Substitutions in a minibinder against RecU

The target is the Holliday junction resolvase RecU from Mycoplasmatota.

Target sequence: MNYPNKKKSFQKEVNKANLGMTLESDIDATNRYYLDSGIAVIHKKPTPIQVVNVSYPARNKAKITEAYYKTPSTTDYNGVFKGKYIDFDAKETNSTTSFPLKNIHPHQISHLTSVEKQNGIAFFIIHFKPYNEYYILPIHLLMPLWENQYKEKGRKSIPYAYFKDNLHQIHFSYQPRLDYLKVIQTVFNF

Starting binder: SMLRALLEAAKPYLPKEIQKVVEIRIKRLDENPTEDVEINVYRFLNQHYKTNPELAKALDKVLEEQ

Predicted structure:
């Protein structure tokens, strides 16, 4: 015998209140708030693809029929805030104990290091999903940890305690969702 | 409160280090139940609801008993 499939559930409550958002959507909403409020101009870069095959079913109508995602050559986000160039990537982990360094591409390190050398503001936003906590990780604090992984028996992850004890959190709020610019002003002292 | 009951129901199904976070969130909710605190509780629980079927059942059961 089949019962009605409409039951109270936690997922329905989250959906009704629009409370179940992804890290990407939270940053996009925050960037839109910054733009609309005249605070900053920060955008997500386009997803890089390599087109393999295109068909022309009609004149001036190209259809990509095969493409591959490319490894990003830089980070996902950049823009301008109070005359400062802002450049960052967002990463997340399901680990309760550490953030694996393999989640960061070496070209992102090269890119953010170059940005910092030009006096840009370069960092990662790191989301620990089990704790639902968000941290600012400046490139200059990451670099010693990144280089350490290449040493004999060097650690290939950053302990969760490091984030909790040494880095600034972005606290989630209604609007903006993740006010990361407020935090980077404190962290970078401007 | 309902959010407090959800946190209590979730706690046994979480790793020990995450159970400590549950205690902190309960304390914050008890001390200062602002909209931002409540939203953070929902989003915390949602992270685990998606990946932990036993936790999901426990949360759904609390809501059915409302």
């Amino acid at each position: 015998m089949n019962y009605p499939n409409k039951k109270k559930s936690f997922q329905k409550e989250v959906n009704k209140a629009n409370l179940g958002m992804t890290l990407e959507s939270d940053i996009d909403a925050t960037n839109r708030y910054y733009l609309d409020s005249g605070i900053a101009v920060i955008h997500k870069k386009p997803t890089p693809i390599q087109v393999v095959n295109v068909s022309y079913p009609a004149r001036n109508k190209a259809k990509i029929t095969e493409a591959y995602y490319k490894t990003p050559s830089t980070t996902d986000y950049n823009g301008v805030f109070k005359g400062k160039y802002i450049d960052f990537d967002a990463k997340e982990t399901n680990s309760t104990t550490s953030f694996p360094l393999k989640n960061i591409h070496p070209h992102q390190i090269s890119h953010l290091t170059s940005v910092e050398k030009q006096n840009g503001i370069a960092f990662f936003i790191i989301h620990f999903k089990p704790y639902n906590e968000y941290y600012i990780l400046p490139i200059h604090l990451l670099m010693p940890l990144w280089e350490n992984q290449y040493k004999e028996k060097g650690r290939k992850s950053i302990p969760y305690a490091y984030f909790k004890d040494n880095l600034h959190q972005i606290h989630f709020s209604y609007q903006p969702r993740l006010d990361y610019l407020k935090v980077i002003q404190t962290v970078f002292n401007f | 409160s309902m959010l407090r009951a959800l946190l209590e129901a979730a706690k046994p199904y979480l790793p020990k280090e995450i159970q400590k976070v549950v205690e902190i969130r309960i304390k914050r909710l008890d001390e200062n139940p602002t909209e931002d605190v409540e939203i953070n509780v929902y989003r915390f629980l949602n992270q685990h609801y998606k990946t932990n079927p036993e936790l999901a059942k426990a949360l759904d059961k609390v809501l059915e008993e409302q």

All structures and outcomes below are computed predictions, and none has been checked by measurement.

Step 1. I18S replaces a helix 2 isoleucine of the binder that rests against target Thr96, Pro130 and Tyr131. It seems to diminish predicted affinity, so the starting design remains the incumbent. Ser18 finds no lasting contact, and binder Glu17 and Val21 also let go of the target, although helix 3 adds contacts. A small polar side chain probably cannot hold helix 2 against this largely nonpolar patch.

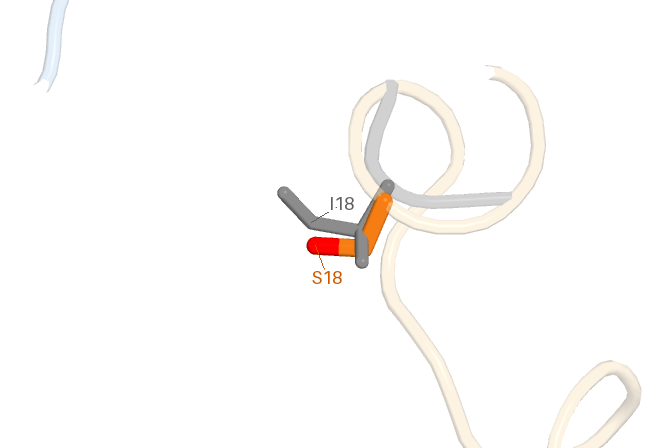
I18S, with the old binder laid onto the new pose, the old side chain gray and the new one orange; target residues, blue in close-ups, are too distant to be drawn here. The close-ups each come from a single predicted structure, whose polar contacts are dashed; some don't hold up in repeat predictions, and the text doesn't count them.

Step 2. E17A removes a helix 2 glutamate that touches and hydrogen-bonds to target Thr96. In the model, it renders the binder less sticky toward the target, and it is dropped. Ala17 only grazes target Tyr131, and binder Phe44 and Gln47 lose contacts too. The bond to Thr96, which a methyl group cannot make, may steady this edge of the interface.

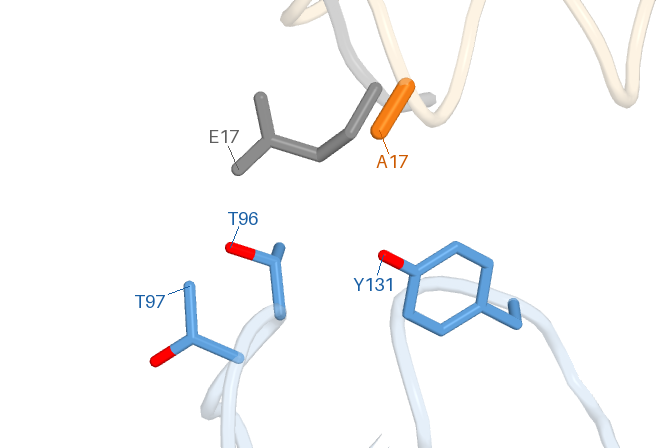
E17A with target Thr96, Thr97 and Tyr131.

Step 3. I18Y puts an aromatic ring where the binder's isoleucine meets target Thr96, Pro130 and Tyr131. The predicted grip of this variant loosens sharply, and Ile18 stays. The binder can no longer be placed reliably, so there are no new contacts to interpret. Tyrosine may simply be too bulky for the space.

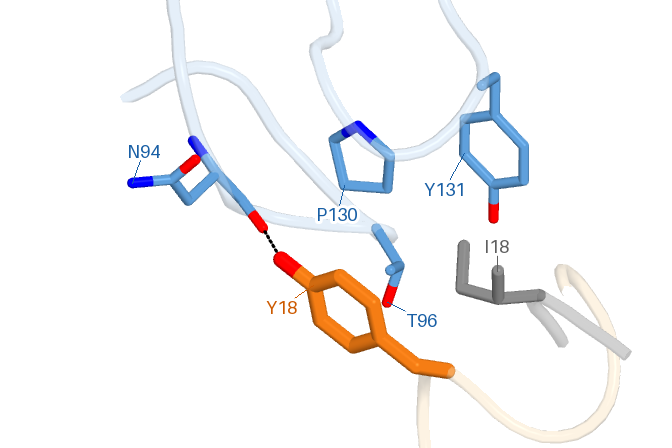
I18Y with target Asn94, Thr96, Pro130 and Tyr131.

Step 4. Here I39V is examined, shortening a helix 3 side chain that lies against target Leu19, Phe172 and Tyr174. Predicted binding is diminished, and the incumbent stands. Val39 keeps Leu19 and Phe172 but no longer reaches Tyr174. This hydrophobic patch appears to reward a side chain large enough to span it.

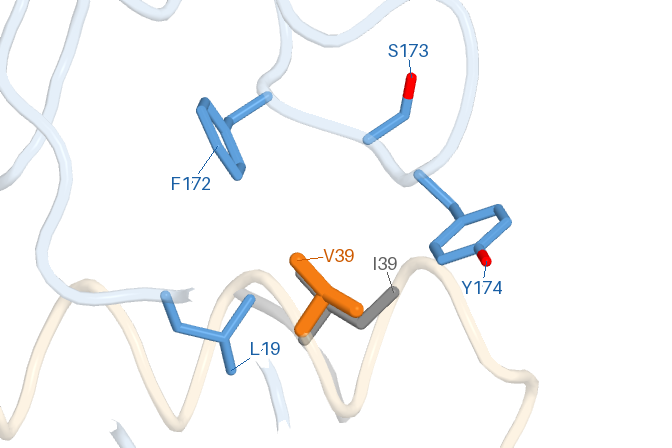
I39V with target Leu19, Phe172, Ser173 and Tyr174.

Step 5. L59R brings a charge to helix 4, where the leucine touches target Phe10. It seems to diminish modelled affinity and is not kept. Arg59 makes no stable contact and the binder shifts, with its Ile39, Tyr42 and Arg43 losing contacts to target Leu19. The Phe10 ring probably needs a nonpolar neighbour here to keep the binder seated.

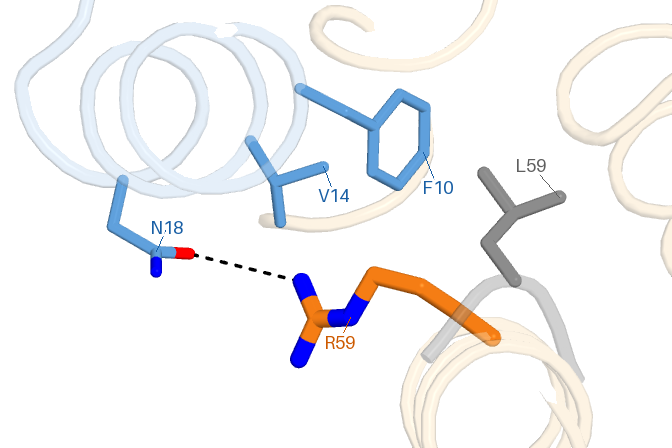
L59R with target Phe10, Val14 and Asn18.

Step 6. V21G strips the side chain from a helix 2 position that leans on target Tyr131. By prediction, this renders the binder less sticky, so Val21 stays. Gly21 merely brushes target Pro130, binder Ile18 loses Tyr131, and binder Asp36 trades target Ser173 and Tyr174 for Phe172. Lost packing and glycine's tendency to destabilize helices could both contribute.

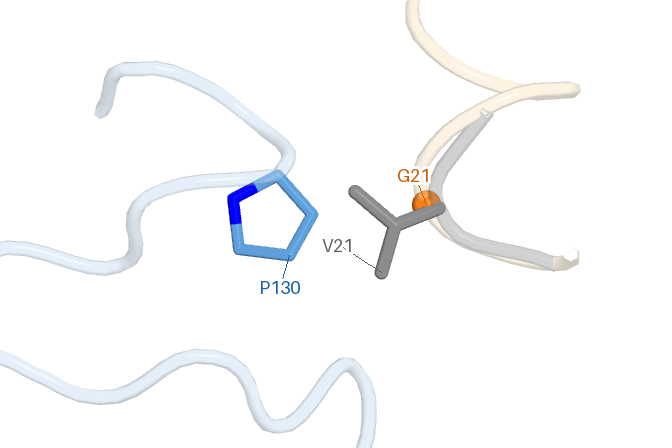
V21G with target Pro130, the old binder laid onto the new pose.

Step 7. R43M replaces a helix 3 arginine that touches target Leu19 and Phe172, hydrogen-bonds to the backbone of Leu19 and Met21, and forms a salt bridge with Asp26, while lying near the target's like-charged Arg177. The computed grip neither tightens nor loosens appreciably, and Arg43 is retained. Met43 keeps only the packing against Leu19 and Phe172. Relief of charge repulsion may offset the lost polar bonds, or those bonds may add little over what water supplies.

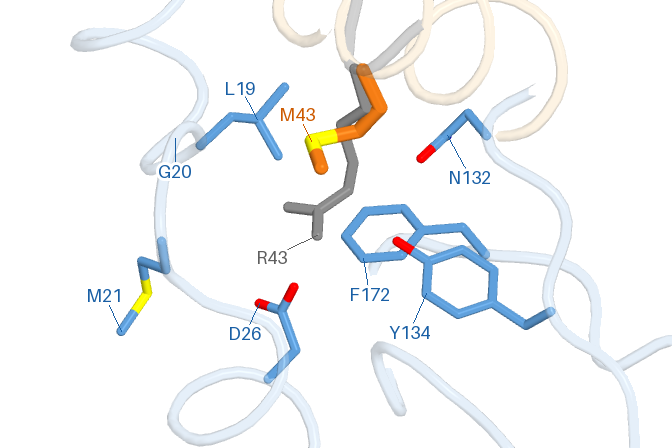
R43M with target Leu19, Gly20, Met21, Asp26, Asn132, Tyr134 and Phe172.

Step 8. Here H48Y is examined, at a helix 3 histidine that sits against target Pro130 and hydrogen-bonds to its backbone. Modelled binding is diminished, and the substitution is set aside. Tyr48 keeps the backbone bond but loses the packing. Binder Gln47 also loses its bond to target Asn132, and binder Arg43 changes backbone partners. The longer side chain may keep its hydrogen bond only by nudging helix 3 out of place.

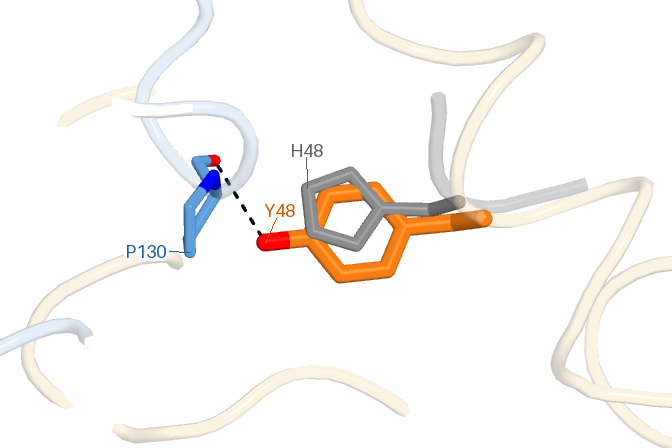
H48Y with target Pro130.

Step 9. Y49F removes the hydroxyl from a helix 3 tyrosine that contacts target Phe10 and Gln11. It seems to leave predicted affinity intact, and the incumbent is unchanged. Phe49 stays against Phe10 and gives up Gln11, which suggests that the ring contact matters more than the hydroxyl.

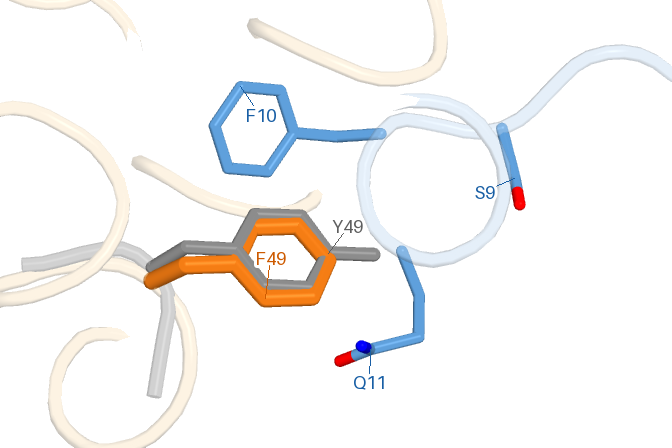
Y49F with target Ser9, Phe10 and Gln11.

Step 10. F44W enlarges a helix 3 ring that rests on target Tyr131 and Asn132. In the model, it renders the binder far less sticky, and Phe44 stays. No trustworthy arrangement of the complex emerges, so contacts cannot explain the loss. One possibility is that the larger indole has no room between the helix and the target.

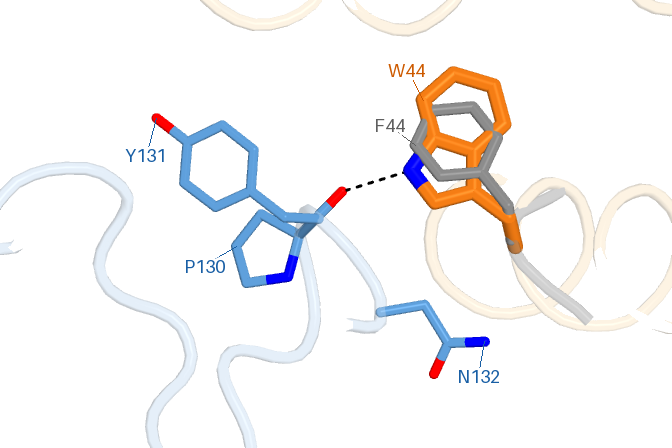
F44W with target Pro130, Tyr131 and Asn132.

Step 11. Q47N shortens by one methylene a helix 3 glutamine that touches target Lys129 and Asn132 and hydrogen-bonds to the latter. The predicted grip tightens greatly, and this variant becomes the incumbent. Asn47 still touches Lys129 and bonds to Asn132, and it adds a hydrogen bond to the Lys129 backbone. Elsewhere, binder Ile39 gains target Ser173 and Arg177, while binder Phe44 loses Asn132. The shorter amide probably has the right reach for both partners and may let helix 3 settle closer.

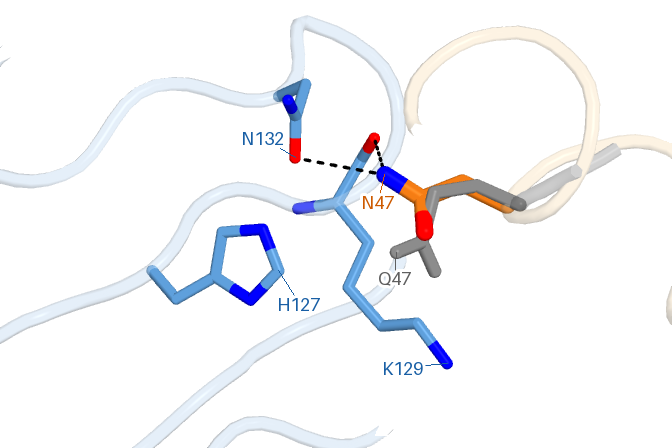
Q47N with target His127, Lys129 and Asn132.

Step 12. Here I39F is examined, at the helix 3 isoleucine that now contacts target Leu19, Phe172, Ser173, Tyr174 and Arg177. Predicted binding is enhanced, and I39F is carried forward with Q47N. Phe39 touches the same residues, so the gain likely comes from fuller packing of a broad ring against a partly aromatic patch. That reading also fits the loss with the smaller valine.

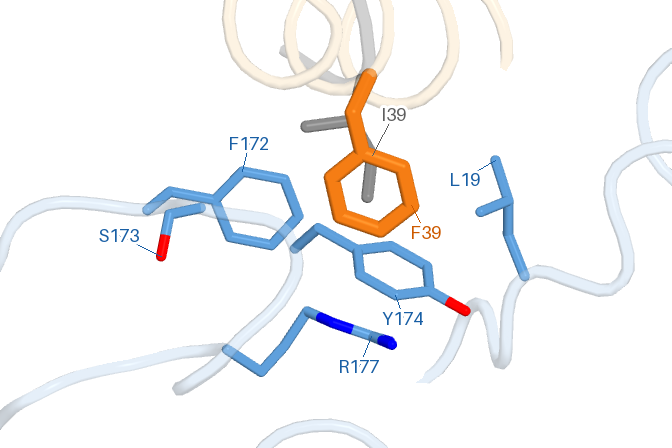
I39F with target Leu19, Phe172, Ser173, Tyr174 and Arg177.

Step 13. I18M swaps the branched helix 2 side chain on target Thr96, Pro130 and Tyr131 for an unbranched one. It seems to diminish computed affinity severely, and the incumbent holds. Met18 reaches the same residues, though binder Glu17 no longer lies against Thr96, so the contacts explain little of so large a drop. Taken with serine and tyrosine, the result suggests that this site depends on isoleucine's compact, fairly rigid shape as well as its hydrophobicity.

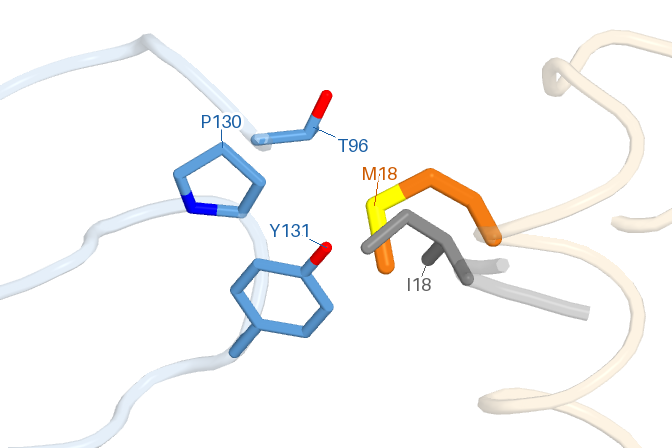
I18M with target Thr96, Pro130 and Tyr131.

Step 14. N46Y places a ring on helix 3 where asparagine touches target Phe10, Val14 and Met21. By prediction, it renders the binder about as sticky as before, and Asn46 is retained. Tyr46 meets the same residues, and no contact changes elsewhere. The position apparently has room for a larger side chain but gains little from it.

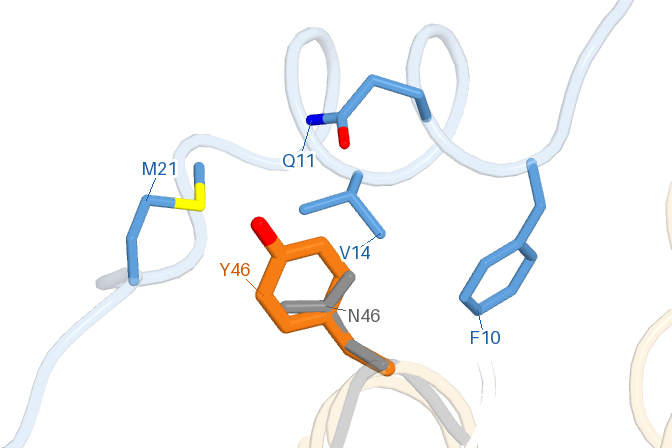
N46Y with target Phe10, Gln11, Val14 and Met21.

Step 15. N47A removes the helix 3 amide that hydrogen-bonds to target Asn132 and the backbone of Lys129. The modelled grip loosens markedly, so Asn47 stays. Ala47 still touches Lys129 but makes neither bond. Together with the comparison to glutamine, this points to well-placed hydrogen bonds, more than small size, as the source of asparagine's advantage.

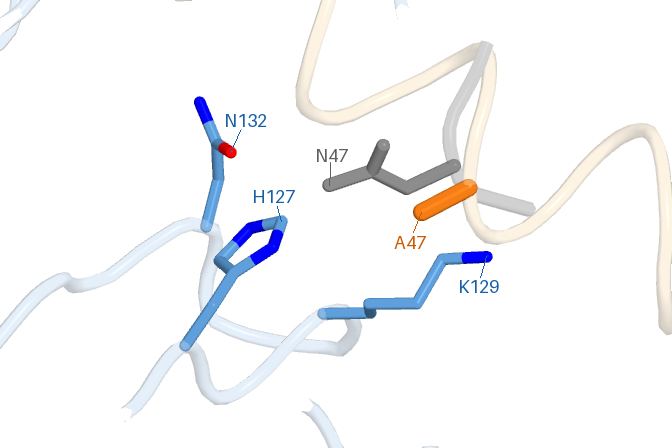
N47A with target His127, Lys129 and Asn132.

The best design overall carries Q47N and I39F. It is predicted to bind far better than the starting design, and its interface is modelled with confidence.

Final binder: SMLRALLEAAKPYLPKEIQKVVEIRIKRLDENPTEDVEFNVYRFLNNHYKTNPELAKALDKVLEEQ

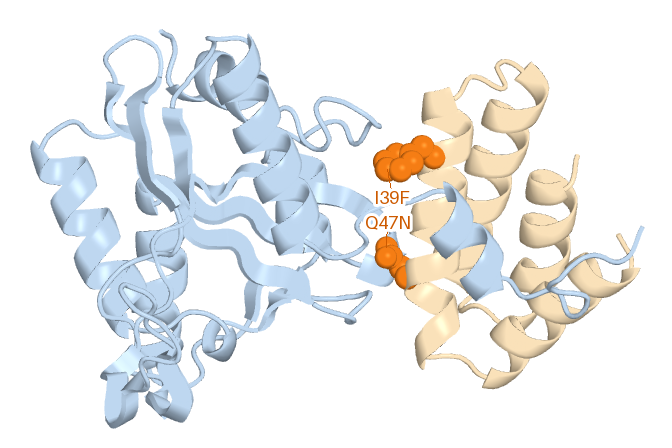
The whole final complex, with the target pale blue, the binder pale orange and the side chains changed by I39F and Q47N as orange spheres.

The predictions favor a binder anchored through helix 3. Position 47 does best with asparagine, whose short amide bonds to target Asn132 and the Lys129 backbone. Position 39 does best with a large hydrophobic side chain across target Leu19, Phe172 and Tyr174, with phenylalanine preferred to isoleucine and isoleucine to valine. Around target Thr96, Pro130 and Tyr131, the models favor keeping binder Ile18 and Val21 for close nonpolar packing, and Glu17 and His48 for hydrogen bonding combined with packing. Target Phe10 is well served by leucine at binder position 59 and by either tyrosine or phenylalanine at 49.

Methionine at binder position 43 and tyrosine at 46 are tolerated without predicted gain. The predictions weigh most heavily against tyrosine or methionine at 18, tryptophan at 44 and removal of the amide at 47. They also disfavor trimming the side chains at 17, 18, 21 or 39, tyrosine at 48 and arginine at 59.